The target is nucleoside 2-deoxyribosyltransferase from Thermodesulfobacteriota.

Target sequence: MRFRTKMYKVYLASPLGFSPELKSYRDEIKSRLSELGCAVLDPWEGPFRPAIEEASEVQDWSARTAAFKQIATQIGKANEEMIRCCDLVLGVLDGSEVDSGTASEIGFAAALGKKCYGLRTDFRNCGDFDGIPINLQVLYWIESSGGRLFGRIEEISLP

Starting binder: MYRRVYREIKRYFRRKYRNKPRYVRYIAEKRLDFLIVGHKIDPNKLSDREARRILWRLIRKYGL

Here is the predicted structure of the unmutated complex.
């Protein structure tokens, strides 16, 4: 048997939606997950971009900040719902530090009993100790959930 | 080794973006992080001199 027959819903916990340069990398990861037969839950594909753009044009400070607070709450709720519905999590852990949103989502998912994996293609170590490549708590959540780190996109494999 | 170079670059970002909203600097720092990843640069295998040369080249090339 070359492929799994079970379709997983994978929550893609990542900071990759911050800029256009990151879209190509995000798409490469999603392509790998699609090759593995997974459905990807990507928080950056949500319907919030138009609302964010509209709010950013509001001139009154009080109104603009209220609009952003409402949008942030809606994003947070949508992400919570996706994590609760997913079968497992893949966190993108590249960077000089693990992104705080990504770390938070992994901790939440692990507490829910979701199997959490990490992708770290970044050669830079950002952990507290020698041989620990990322924040020790994020690593603990991943491993204690039954998951692991992958060093390259092509190495990603799911149960 | 690269930690010293990276502190220099962080100081540069704080100075360049000192009069901008916080998210502007945050985005610039993230862009550099993922340029390092995308160009498959391993700063752990570089001397400080090599790391400084390569990372500053990226900063200049991409207007960071």
């Amino acid at each position: 048997m070359r492929f799994r027959t079970k379709m997983y819903k994978v929550y893609l916990a990542s900071p990759l939606g911050f800029s256009p340069e990151l879209k190509s990398y995000r798409d490469e990861i999603k392509s790998r997950l699609s090759e593995l037969g997974c459905a990807v839950l990507d928080p950056w594909e949500g319907p919030f971009r138009p609302a964010i753009e509209e709010a950013s044009e509001v001139q009154d400070w009080s109104a603009r900040t209220a609009a952003f607070k409402q949008i942030a709450t809606q994003i947070g709720k949508a992400n919570e719902e996706m994590i609760r519905c997913c079968d497992l999590v893949l966190g993108v852990l590249d960077g000089s530090e693990v992104d705080s949103g990504t770390a938070s989502e992994i901790g939440f998912a692990a507490a829910l009993g979701k199997k959490c994996y990490g992708l770290r293609t970044d050669f830079r170590n950002c952990g507290d100790f020698d041989g620990i490549p990322i924040n020790l708590q994020v690593l603990y959540w991943i491993e204690s959930s039954g998951g692991r780190l992958f060093g390259r996109i092509e190495e990603i494999s799911l149960p | 080794m690269y930690r010293r170079v990276y502190r220099e670059i962080k100081r540069y970002f704080r100075r360049k973006y000192r009069n901008k909203p916080r998210y502007v600097r945050y985005i610039a720092e993230k862009r550099l992080d993922f340029l390092i990843v995308g160009h498959k640069i391993d700063p752990n295998k570089l001397s400080d001199r090599e790391a400084r040369r390569i990372l500053w080249r990226l900063i200049r090339k991409y207007g960071l």

All structures and effects described here were computed, not measured.

Trial 1 made the swap F34L in the binder's second helix, where F34 lay against target P15, L16, L22, Y25 and D94. The variant behaved as an improved binder in the prediction and became the parent, the best design so far and the base for further swaps. L34 traded target Y25 and D94 for S19, while binder K30, R31 and L35 gained contacts. The smaller hydrophobic side chain probably let the helix settle better.

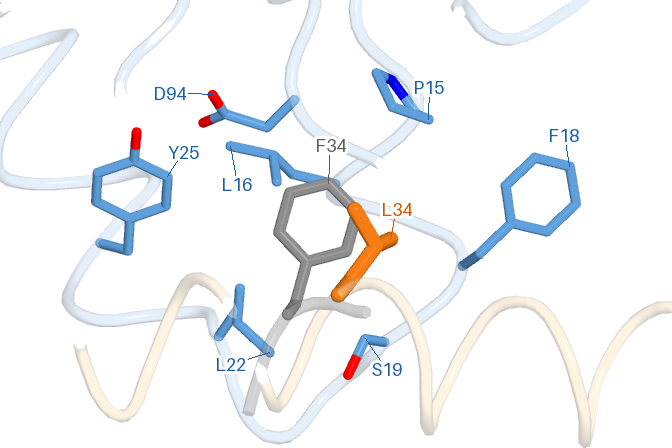
F34L near target P15, L16 and L22, with the old side chain gray, the new one orange and target residues blue. These views use one predicted model apiece and draw its polar contacts as dashes; some don't hold up in repeat predictions, and the text doesn't count them.

Trial 2 combined R31W, D33S and L35F. Binder R31 and D33 formed salt bridges with target E21 and R124, respectively, and L35 touched E21. Modelled binding dropped sharply. No reliable bound arrangement emerged, plausibly because both charge pairs were gone.

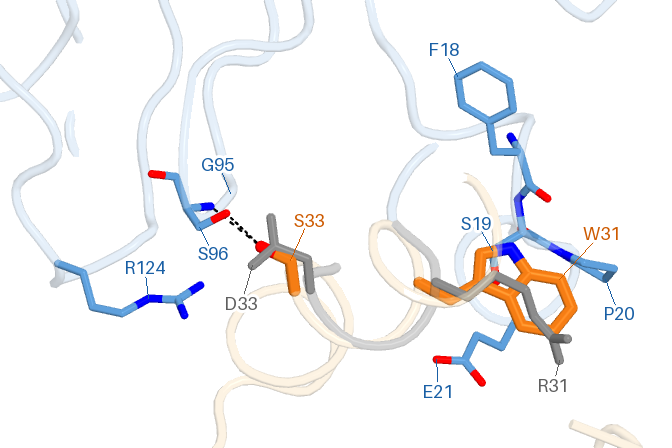
D33S and R31W near target E21, S96 and R124.

Trial 3 introduced Y26G, I41M, D42Q and Y62N. Binder Y26 touched target F18 and hydrogen-bonded to D99, I41 and D42 bordered target F123, and Y62 met target E21. The model estimated that these swaps greatly diminished binding. It could not place the binder with confidence; glycine may have cost both contact and helix stability.

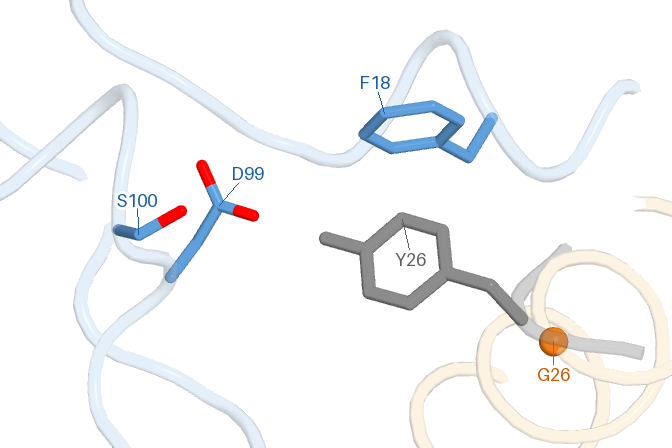
Y26G near target F18 and D99.

Trial 4 made Y2N, Y6R, D33I and V37T. Binder Y2, Y6 and D33 all reached target R124, while V37 rested on target Y25, D94 and D122. The variant was predicted to bind far more loosely. Its placement was uncertain, but isoleucine could not have supplied the aspartate's charge or side-chain hydrogen bonds.

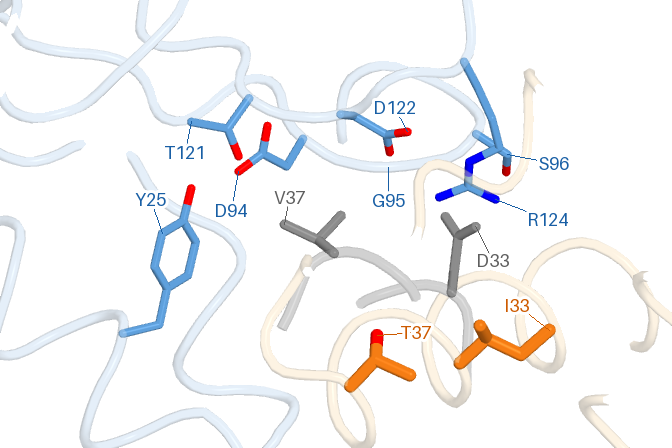
D33I and V37T laid onto the parent's pose, near target Y25, S96 and R124.

Trial 5 brought together Y6N, D33S, I36N and V37N. Binder Y6 grazed target S96, D33 and I36 engaged target R124, and V37 lay by target Y25. Predicted affinity weakened greatly, leaving no dependable complex. Losing a charge and two hydrophobic side chains probably stripped too much from helix 2.

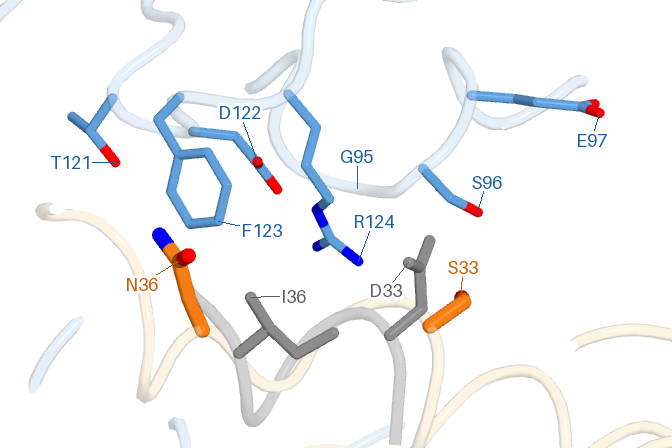
D33S and I36N near target S96, F123 and R124.

Trial 6 made Y6K, P43L and W56M. Binder Y6 skimmed target S96 and R124, the loop residue P43 leaned on R124, and W56 had no lasting target contact. The variant behaved as a better binder in the model and became the parent. L43 only brushed R124, and K6 and M56 made no stable contact, so the contacts do not explain the gain.

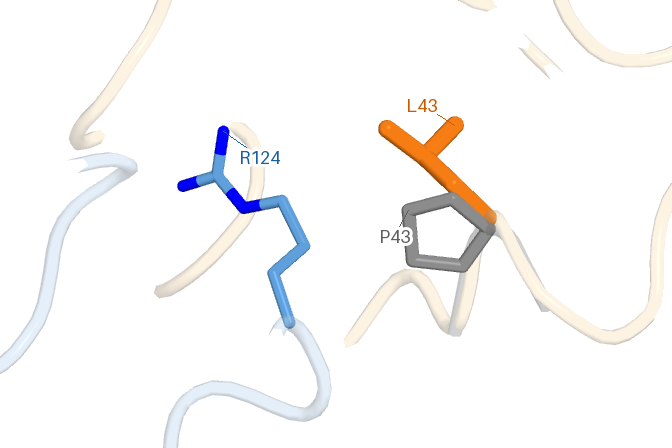
P43L beside target R124.

Trial 7 tested I27A, R31L, L34Y and L43F. Binder I27 and L43 grazed target F18 and R124, respectively, R31 paired with target E21, and L34 nestled by target L16 and L22. Computed binding fell steeply, and the binder found no clear position. The missing charge or a bulky, more polar ring at 34 could have been responsible.

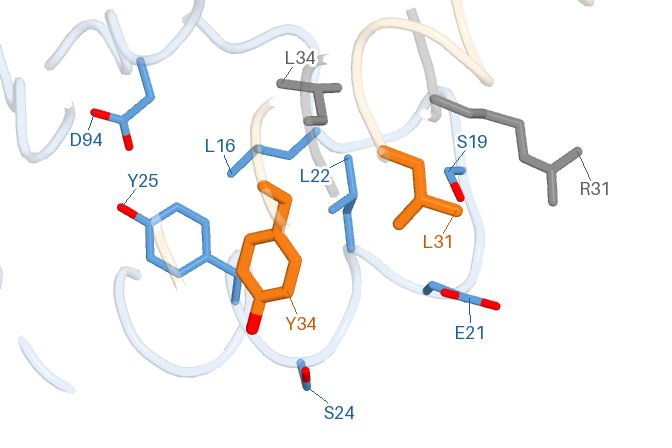
L34Y and R31L near target L16, E21 and L22.

Trial 8 combined Y2N, K10R, R14A and I27V. Binder Y2 touched target R124 and I27 brushed target F18, while K10 and R14 had no regular partner. The model estimated that the swaps boosted binding, and this became the parent. V27 sat more fully against F18, and the other three made no lasting contact. A closer fit may have helped, though no swap was isolated.

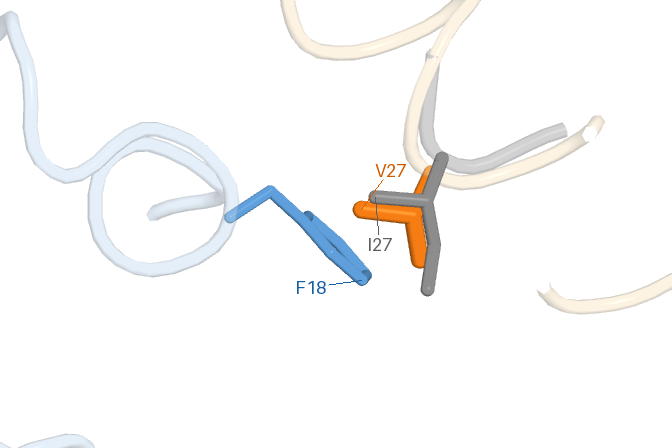
I27V beside target F18.

Trial 9 made K40R, L46Y and A51I. Only binder K40, in the loop after helix 2, reached the target, lightly touching F123. The variant was predicted to bind more tightly and took over as the parent. R40 lay against target T121 and hydrogen-bonded to its backbone and side chain, while Y46 and I51 formed no stable contacts. Arginine's several hydrogen-bond donors offer a likely explanation, although the three swaps came together.

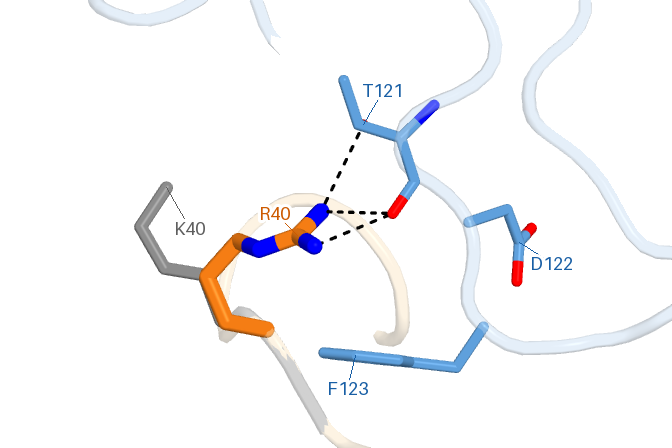
K40R near target T121, D122 and F123.

Trial 10 made D33M alone. Binder D33 lay against target G95 and S96, hydrogen-bonded to S96 and R124, and formed the R124 salt bridge. Predicted affinity was much weaker, with no trustworthy placement. An uncharged, hydrophobic side chain apparently could not satisfy this polar site.

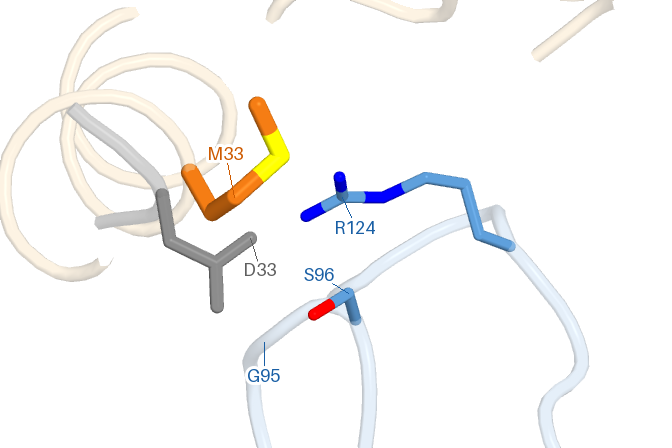
D33M near target G95, S96 and R124.

Trial 11 made R40G, replacing the binder side chain bonded to target T121. The variant behaved as a severely compromised binder in the prediction. G40 lost those bonds and merely grazed target F123. The earlier lysine had lacked them too, so glycine's extra flexibility may have added to the cost.

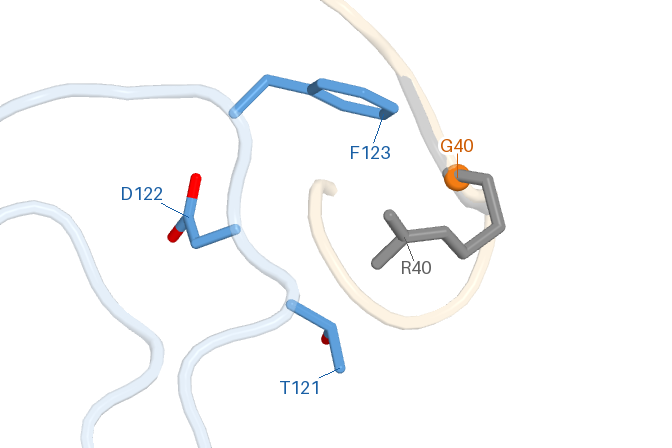
R40G near target T121, D122 and F123.

Trial 12 made D33S by itself, at the binder position linking target S96 and R124. Modelled binding dropped sharply. S33 still hydrogen-bonded to R124 and the S96 backbone, but the salt bridge, the bond to the S96 side chain and the close fit against G95 and S96 disappeared. Binder R40 also lost a bond to target T121. Polarity alone seemed insufficient without aspartate's charge and reach.

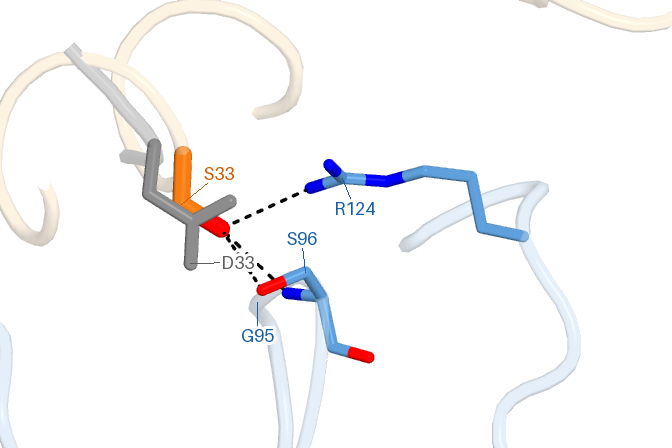
D33S near target G95, S96 and R124.

Trial 13 introduced R31Y, L35M, I41F and L43S. Binder R31 and L35 engaged target E21, while I41 and L43 skimmed target F123 and R124, respectively. The model estimated a large loss of binding and settled on no convincing complex. Tyrosine's inability to balance the charge of E21 was one possible cause.

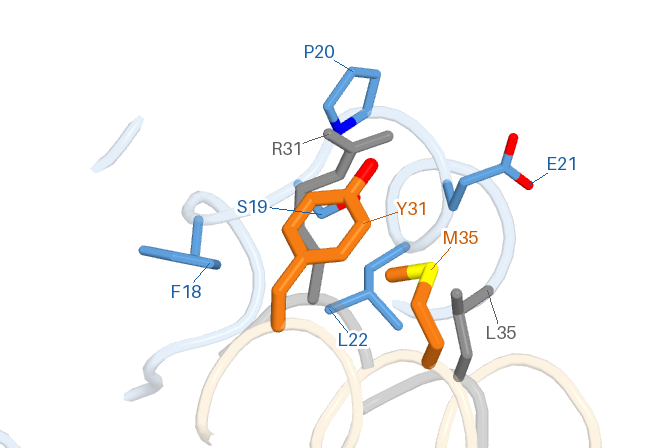
R31Y and L35M near target S19, E21 and L22.

Trial 14 made Y26Q, K30E and L43F. Binder Y26 and K30 touched target F18, K30 also formed a salt bridge with target D99, and L43 brushed target R124. The variant was predicted to bind far more loosely. Q26 lost contact, and E30, though still against F18, put a negative charge near D99. These changes probably outweighed the fuller contact between F43 and R124.

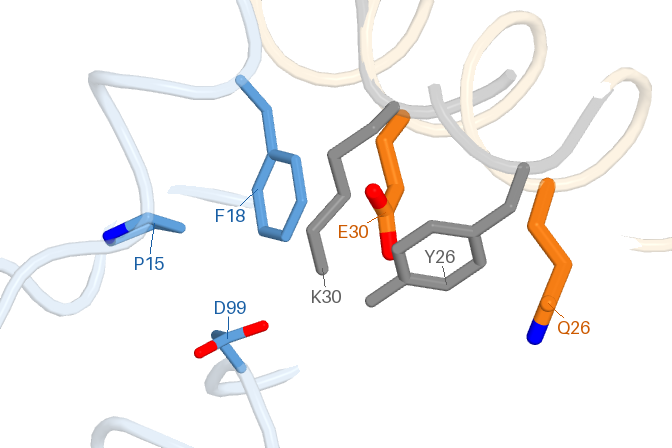
K30E and Y26Q near target P15, F18 and D99.

Trial 15 combined D33N, I36F and G38S. Binder D33 and I36 met target R124, and G38 grazed target L22. Predicted affinity weakened greatly, and the binding position was unresolved. Asparagine kept aspartate's shape without its charge, although the two larger neighbours might also have crowded the interface.

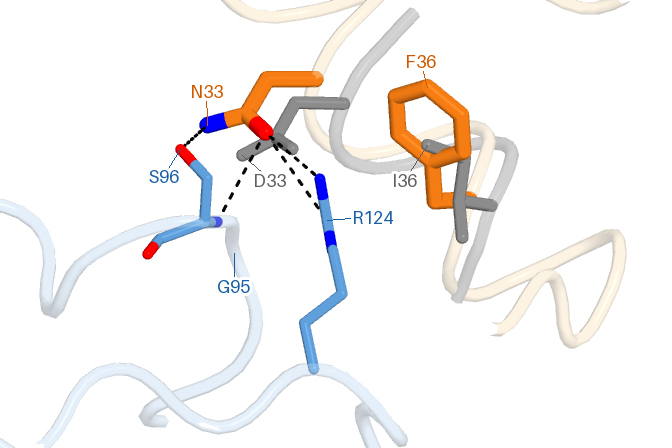
D33N and I36F near target G95, S96 and R124.

Trial 16 made only R31K, where the binder's arginine touched target S19 and paired with E21. The variant behaved as a much poorer binder in the model. K31 kept S19 but lost the salt bridge, binder L34 let go of target L16 and S19, and L35 left E21. Positive charge was apparently not enough; arginine's longer reach and forked tip may have held this end of the interface in place.

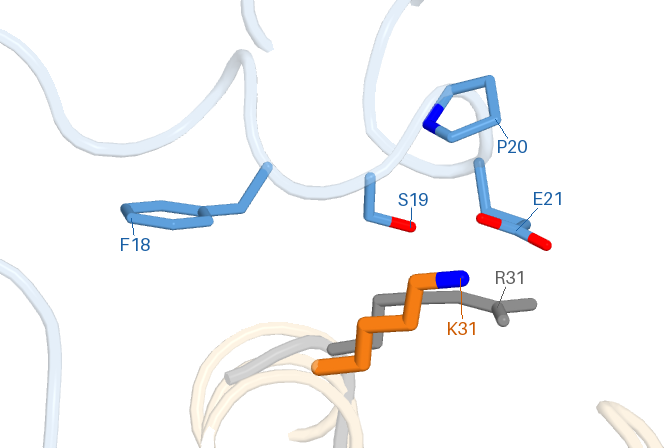
R31K near target S19, P20 and E21.

Trial 17 made L35V, I41T and Y62F. Binder L35 and Y62 rested on target E21, and I41 brushed target F123. Computed binding fell steeply. All three contacts survived and binder L43 gained F123, but L34 lost target L22, R40 lost a bond to T121, and D42 lost F123. These modest swaps may have shifted the binder as a whole.

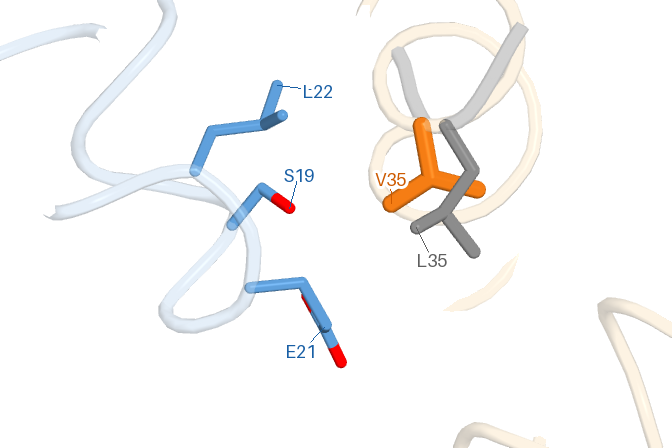
L35V near target S19, E21 and L22.

Trial 18 tested Y26M, R31I and Y62R. Binder Y26 lay on target F18, while R31 and Y62 engaged target E21. The model estimated that binding was greatly diminished, and gave no reliable placement. An arginine at 62 apparently could not make up for the changes at 26 and 31.

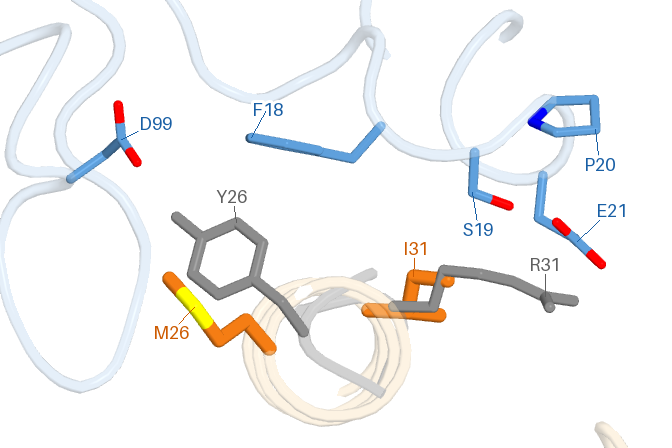
R31I and Y26M near target F18, E21 and D99.

The best design came from trial 9 and carried the swaps of trials 1, 6, 8 and 9. It was predicted to bind far better than the starting binder, with a confidently modelled interface.

Final binder: MNRRVKREIRRYFARKYRNKPRYVRYVAEKRLDLLIVGHRIDLNKYSDREIRRILMRLIRKYGL

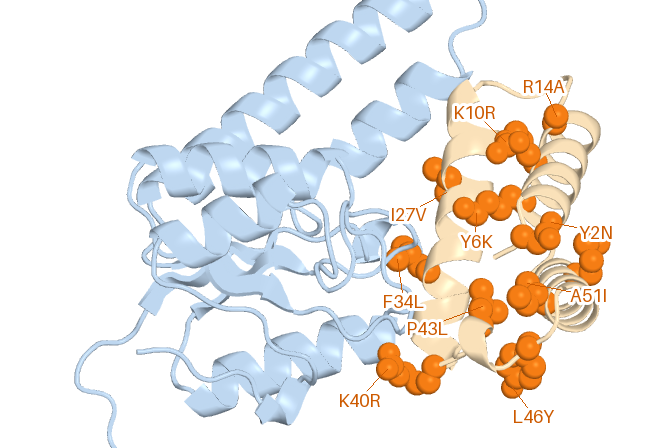
The final complex, with the target pale blue, the binder pale orange and side chains that differ from the start as orange spheres.

The predictions favor a binder whose second helix matches this target's charges precisely. Single swaps support aspartate at 33 for target S96 and R124, and arginine at 31 for target E21. In the following loop, they support arginine at 40 for target T121. Lysine at 30 complements target D99, though it was only changed alongside other residues.

Between these anchors, the model prefers leucine to phenylalanine at 34, against target P15, L16, S19 and L22. With less direct evidence, it favors keeping binder Y26 and V27 on target F18, L35 and Y62 on target E21, I36 on target R124, and V37 by target Y25, D94 and D122. Binder D42 and N44 complete the interface at target F123. The predictions argue against neutral residues at 33, glycine at 40, an acid facing target D99, and even the conservative exchange of arginine for lysine at 31.